The target was a bacterial cupin type-2 domain-containing protein: MTLKDITEEEARNRLQERGHSNILKYTLPANQTKESHSHPHDADVIVITGNIKIVTTTQEYNLGPGDEFQLDGGTIHSEEVGDKGVVLLAAKPTDTADQK

The starting design was a 92-residue minibinder: PPLPRGRRRFTLDELREYLRERIPPELQREYERIQQHGMNFDEFLDMVAEFMPPGGNNPDGTYTEAEAEQALRAAEENIRDLREQQRRRRQQ

The site centred on a target strand running from N22 to L28, where L24 and Y26 offered nonpolar surface and K25 and T27 offered polar partners. Nearby lay the target's A90 and K92, the stretch from Q32 to H41, and a helix bearing E8 and R12. The binder met this surface mainly with helices 3 and 4 and the loops flanking helix 3. All structures and binding outcomes here were predicted by a computer model, and none was measured.

## Trial 1: E76L

Binder E76, in helix 4, had no steady contact with the target. Computed against the running best, E76L was strongly negative for binding. The model could not place the variant confidently, and the contacts did not explain why.

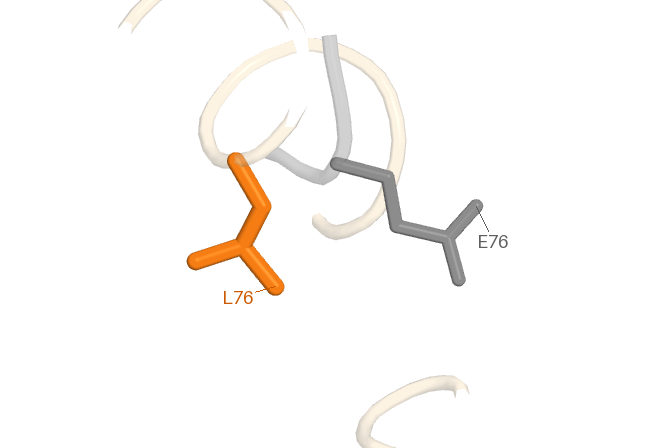
E76L laid onto the earlier design's pose, with the old side chain gray and the new one orange; target residues, blue in these close-ups, are too distant to appear. Only one of the repeated predictions is pictured each time, with dashes for its possible hydrogen bonds; some don't hold up in repeat predictions, and the text doesn't count them.

## Trial 2: E77Y

Binder E77, in helix 4, formed a salt bridge with target K25 and a hydrogen bond to T27. Put simply, E77Y was predicted to make the binder stick less tightly. No reliable pose emerged. Tyrosine is bulky and uncharged, and probably could not replace a carboxylate beside these polar partners.

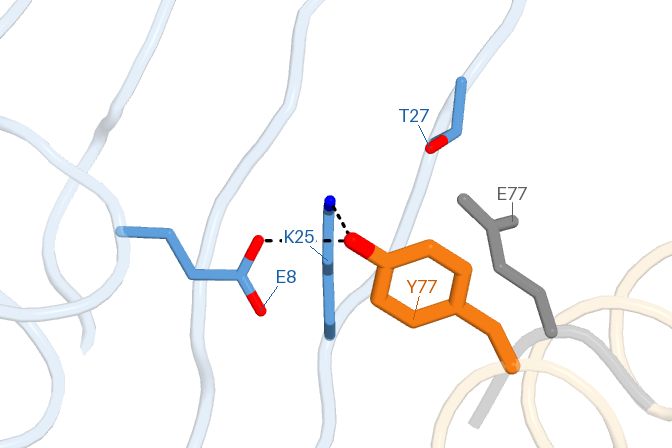
E77Y with target E8, K25 and T27.

## Trial 3: F44V, V48K, F51Y, D81A

In binder helix 3, F44 and V48 rested on target L24, and F51 on Y26 and A90. Binder D81, in helix 4, paired with target K25 while lying near the like-charged E8. Together, the mutations greatly decreased predicted affinity and left the pose uncertain. Shrinking one nonpolar side chain, making two more polar and removing a salt bridge could each have contributed.

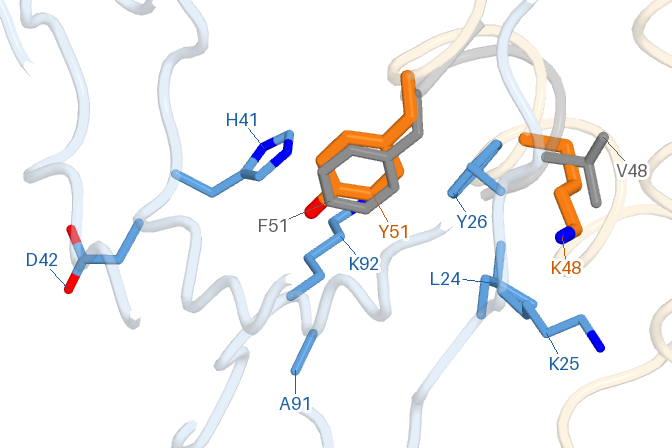
F51Y and V48K laid onto the earlier design's pose, with target residues including L24, Y26 and H41.

## Trial 4: M39I, M47R, P54A, D81M

Binder loop residues M39 and P54 touched target N22 and K34, respectively, and D81 paired with K25. Binder M47, in helix 3, lay against target N22, L24 and K92, with a backbone-mediated hydrogen bond to Y26. Checked in silico, the set looked like a major downgrade, with no dependable pose. Arginine at 47 would have brought positive charge next to target L24 and K92, a plausible but untested culprit.

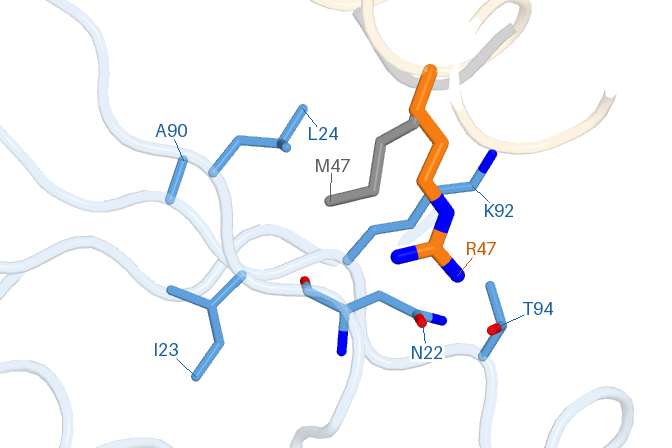
M47R laid onto the earlier design's pose, with target residues including N22, L24 and K92.

## Trial 5: M47Y, V48W, P53M, E77S

Binder M47 and V48 shared target L24, loop residue P53 touched K34, and E77 engaged K25 and T27. Modelled against the target, this variant showed a large loss in affinity and could not be positioned with confidence. Two large aromatics may have crowded target L24, while serine gave up the charge at binder position 77.

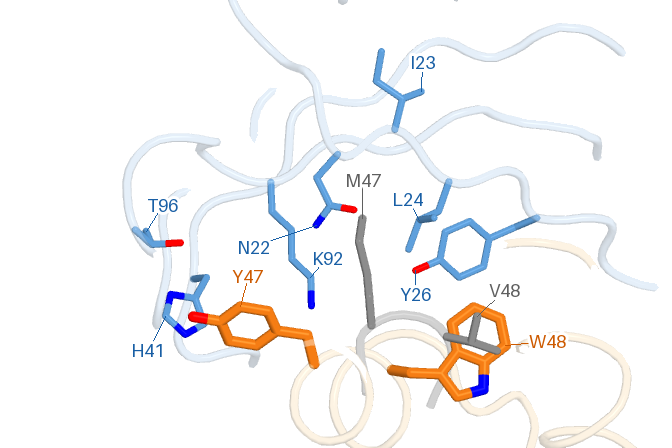
M47Y and V48W with target residues including N22, L24, Y26 and K92.

## Trial 6: E50I

Binder E50, in helix 3, made a salt bridge with target K92. Computed against the running best, E50I was roughly flat for binding and was not kept. Isoleucine leaned on target H41 instead. Binder P53 and E67 gained polar contacts with target K34, and E77 packed against K25. The original salt bridge seemed replaceable, perhaps because these contacts compensated.

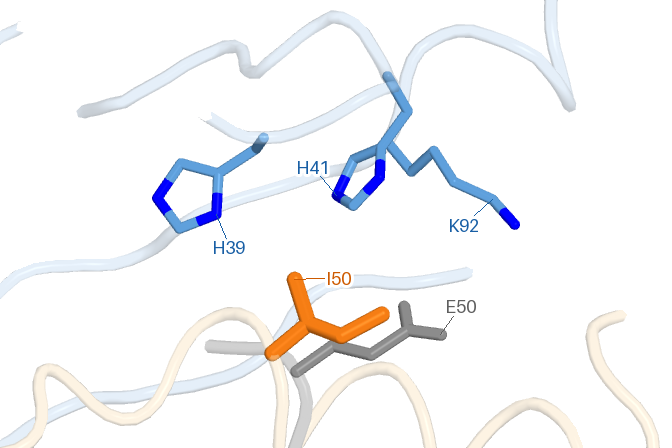
E50I with target H39, H41 and K92.

## Trial 7: M39L

Binder M39, in the loop before helix 3, lay against target N22. With M39L, the binder was expected to stick about as before, so methionine stayed. Leucine kept that contact and added a backbone-mediated hydrogen bond to N22, while binder F51 reached target H41. A similarly sized nonpolar side chain apparently served equally well.

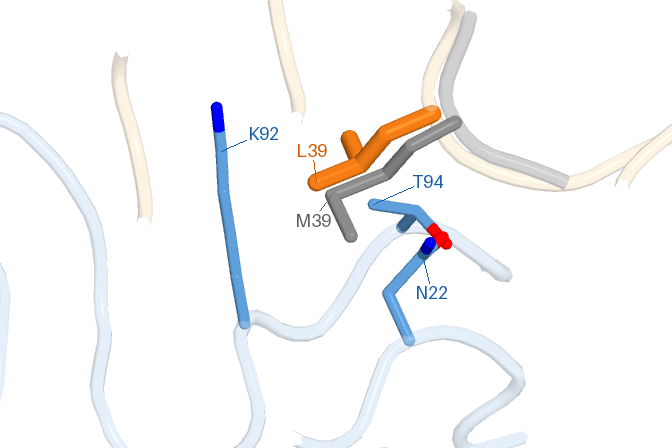
M39L with target N22, K92 and T94, the old binder laid onto the new pose.

## Trial 8: M52L, E77P, R88K

Binder M52, in helix 3, touched target Y26. In helix 4, E77 engaged target K25 and T27, and R88 paired with E9. These changes sharply decreased predicted affinity, and no trustworthy pose remained. Proline was the likeliest cause, since it both removes the acid and disrupts helical hydrogen bonding, but it was not tested alone.

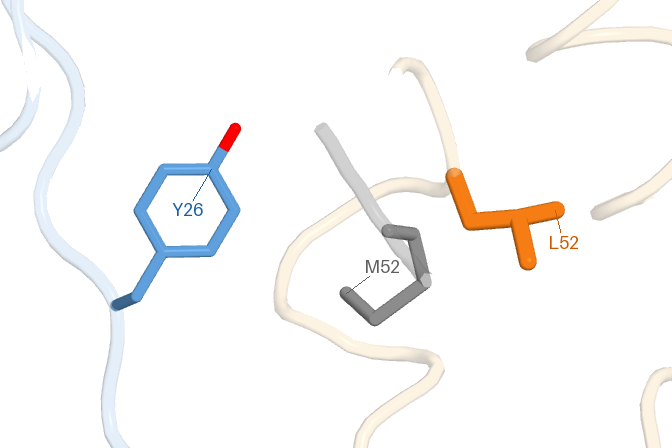
M52L with target Y26.

## Trial 9: A74I

Binder A74, in helix 4, made no lasting contact with the target. Checked in silico, A74I looked like an upgrade, and it became the running best. Isoleucine packed against target Y26. Its longer, branched side chain probably covered aromatic surface that alanine's methyl group could not reach.

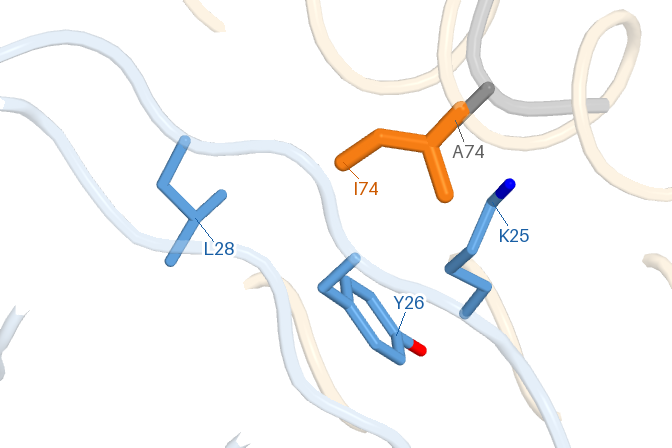
A74I with target K25, Y26 and L28.

## Trial 10: Q70Y

In the running best, binder Q70 in helix 4 hydrogen-bonded to target Q32. Modelled against the target, Q70Y gave a loss in affinity. Tyrosine instead bonded to the backbone of target T27 and rested on P29. The large, rigid ring may have fitted this spot poorly despite its new contacts.

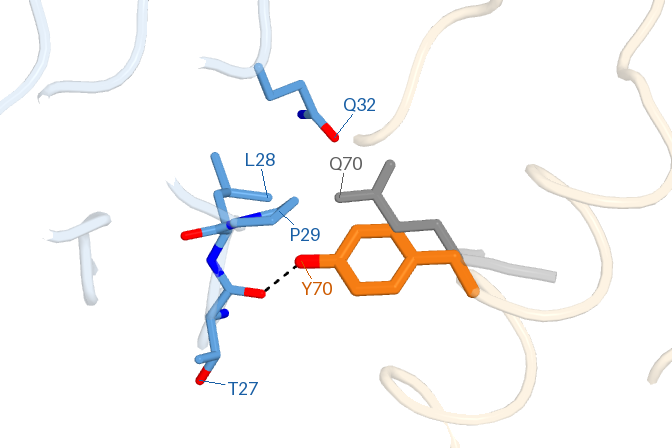
Q70Y with target T27, L28, P29 and Q32.

## Trial 11: F51L, G56S, N78A, Q85D

Binder F51 sat against target Y26, A43 and A90, and loop residue G56 grazed E35. In helix 4, N78 touched target L24 and K25 and bonded to the K25 backbone, while Q85 packed against and bonded to R12. Computed against the running best, the combination was negative for binding.

The pose shifted. Binder L51 met target Y26, L28 and Q32, A78 touched Y26, D85 formed a salt bridge with R12, and S56 made no steady contact. Among other changes, binder M47 lost target L24 and E50 lost K92. Smaller side chains at 51 and 78 may have loosened the anchors that held the original alignment.

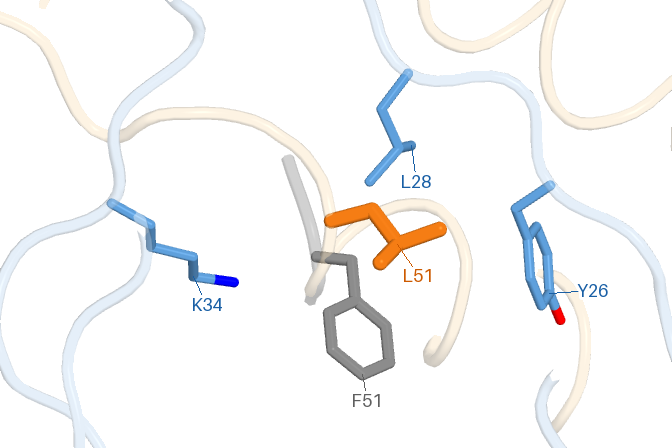
F51L with target Y26, L28 and K34, the old binder laid onto the new pose.

## Trial 12: L12F, F44M, P53G

Binder L12, in helix 1, had no steady target contact; F44 rested on target L24, and P53 on target K34 and H37. Put simply, these mutations were predicted to make the binder stick more tightly, and all three were carried forward. Binder F12 still made no contact, M44 kept target L24, and G53 only brushed K34. Binder M39 now reached L24 too. Flexible methionine may have allowed closer packing there, or glycine may have relaxed the loop, but neither effect was isolated.

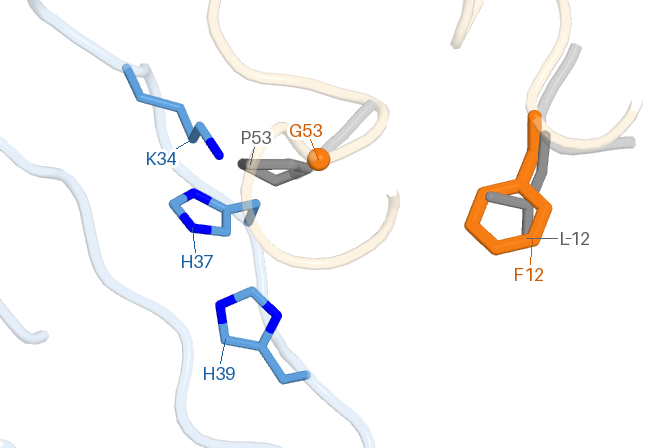
P53G and L12F, with target K34, H37 and H39.

## Trial 13: H37N, N57A, I74M

In the binder's loops, H37 had no steady target contact and N57 grazed target K34 and E35. Binder I74 packed on Y26. Together, the changes decreased predicted affinity. Binder N37 remained out of contact, A57 skimmed target S36, and M74 touched Y26 and T27. Methionine may have braced Y26 less firmly than isoleucine, although the loop mutations could also have been responsible.

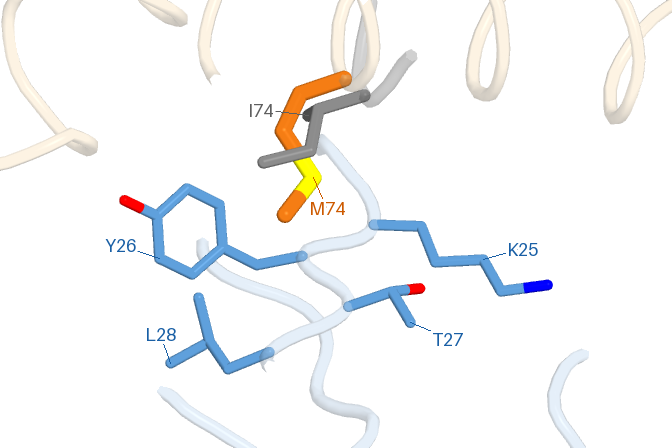
I74M with target K25, Y26, T27 and L28.

## Trial 14: M44F, E50H, I74A, D81E

Binder M44 and I74 covered target L24 and Y26, respectively, while E50 and D81 paired with K92 and K25. Checked in silico, this set, which restored two starting residues, looked like a severe downgrade. Binder F44 still touched L24, but H50 and A74 lost their partners, and E81 lost its salt bridge while staying near target E8. The hydrogen bonds from binder Q70 and E77 also vanished. The losses probably added up, with I74A undoing the gain of trial 9.

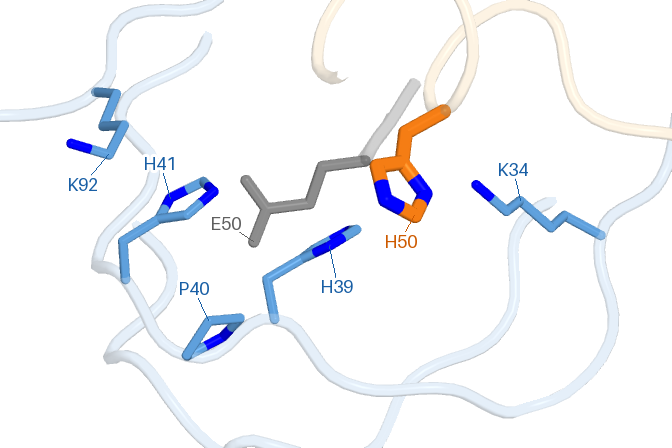
E50H with target K34, H39, P40, H41 and K92.

## Trial 15: E50D, G56A, Q70L

Binder E50 paired with target K92, G56 lightly touched E35 and S36, and Q70 bonded to Q32. Modelled against the target, the variant showed essentially no change in affinity and was not kept. Binder D50 and A56 made backbone-mediated hydrogen bonds with target H39 and S36, respectively, and L70 rested on P29. These may have offset the lost contacts. The tolerance of leucine suggested that losing the Q32 bond was not the whole problem with Q70Y.

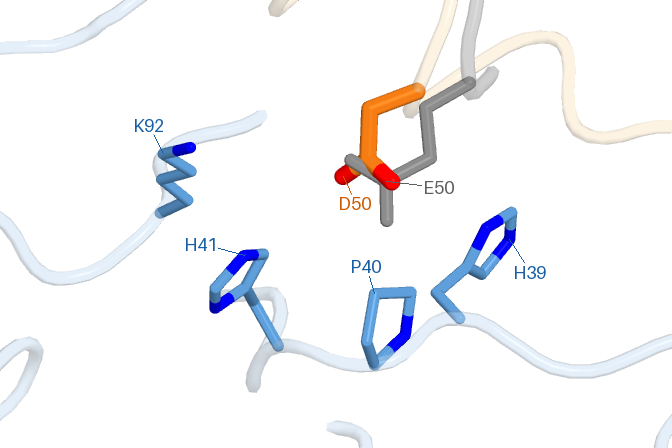
E50D with target H39, P40, H41 and K92.

## Trial 16: D60N

Binder D60, in a loop, had no steady partner on the target. Computed against the running best, D60N was about flat for binding, and aspartate stayed. Asparagine made no contact either, although binder M47 gained a hydrogen bond with target Y26 and F51 touched A43. Charge at this position seemed to matter little.

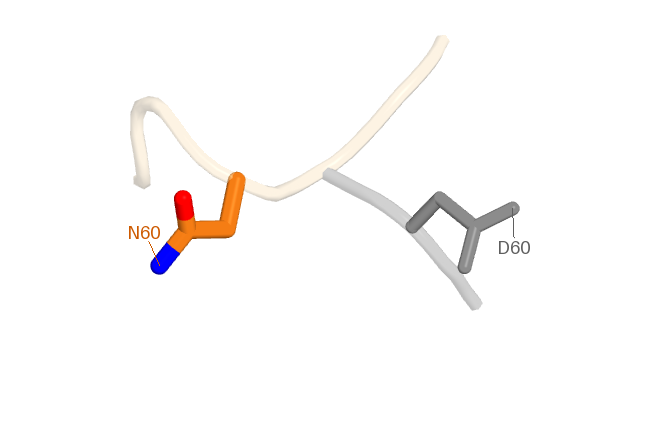
D60N, with the old binder laid onto the new pose and no target residue near enough to draw.

## Trial 17: P1G, E30D, G38A, E67D

Binder P1 at the N-terminus, E30 in helix 2 and E67 in helix 4 made no steady target contacts, and loop residue G38 grazed target S21 and N22. With these mutations, the binder was predicted to stick more tightly, and all four were carried forward. Binder A38 only grazed the same pair, and the others stayed out of contact, so the contacts did not explain the gain. Alanine might have stiffened the loop.

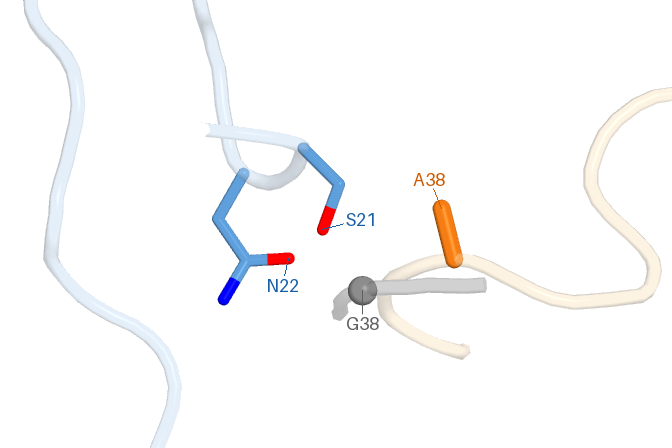
G38A with target S21 and N22.

## Trial 18: M39G, G53A, Q70A, E77D

Binder M39 packed against target N22 and L24 and made a backbone-mediated hydrogen bond with N22, while G53 skimmed target K34, H37 and H39. Binder Q70 and E77 bonded to Q32 and T27, respectively. The combined changes decreased predicted affinity.

Binder G39 only brushed target S21 and N22, A53 touched target H37, and A70 and D77 lost their partners. Binder Y31 and A38 gained hydrogen bonds to N22, but M47 lost target I23 and E50 lost K92. Shortening three side chains probably sacrificed more than the new contacts repaid.

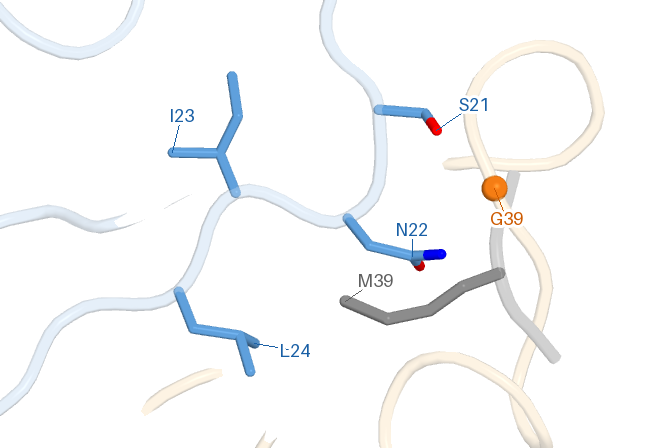
M39G with target S21, N22, I23 and L24.

## What the predictions favor

The overall best design came from trial 17 and carried P1G, L12F, E30D, G38A, F44M, P53G, E67D and A74I. It was predicted to bind far better than the start, with a confidently modelled interface.

Its sequence was: GPLPRGRRRFTFDELREYLRERIPPELQRDYERIQQHAMNFDEMLDMVAEFMGPGGNNPDGTYTEADAEQALRIAEENIRDLREQQRRRRQQ

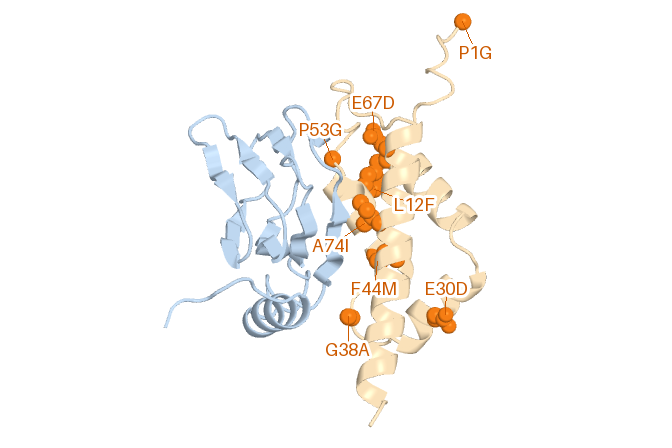
The final complex, with the target pale blue, the binder pale orange and the side chains that differ from the start as orange spheres.

The predictions favored nonpolar cover over target L24 and Y26. Binder M39, M44 and M47 surrounded L24, with M47 also reaching N22, I23, A91 and K92, and leucine was an acceptable substitute at 39. Binder F51 and I74 covered Y26. The branched side chain at 74 was the only gain traced to a single mutation.

Around this patch, the predictions favored polar partners on binder helix 4: E77 for target T27, N78 for the K25 backbone, and D81 for the K25 side chain. Every variant that replaced one of these fared worse, though only E77 was changed alone. Binder E50 and Q70 reached target K92 and Q32 but were more negotiable, as was the loop charge at 60.

The predictions argued against aromatics at binder positions 70 and 77, and against leucine at 76 despite its lack of target contact. On the weaker evidence of combined mutations, they also disfavored proline in helix 4, positive charge or large rings at 47 and 48, and smaller side chains at 39, 51 and 78.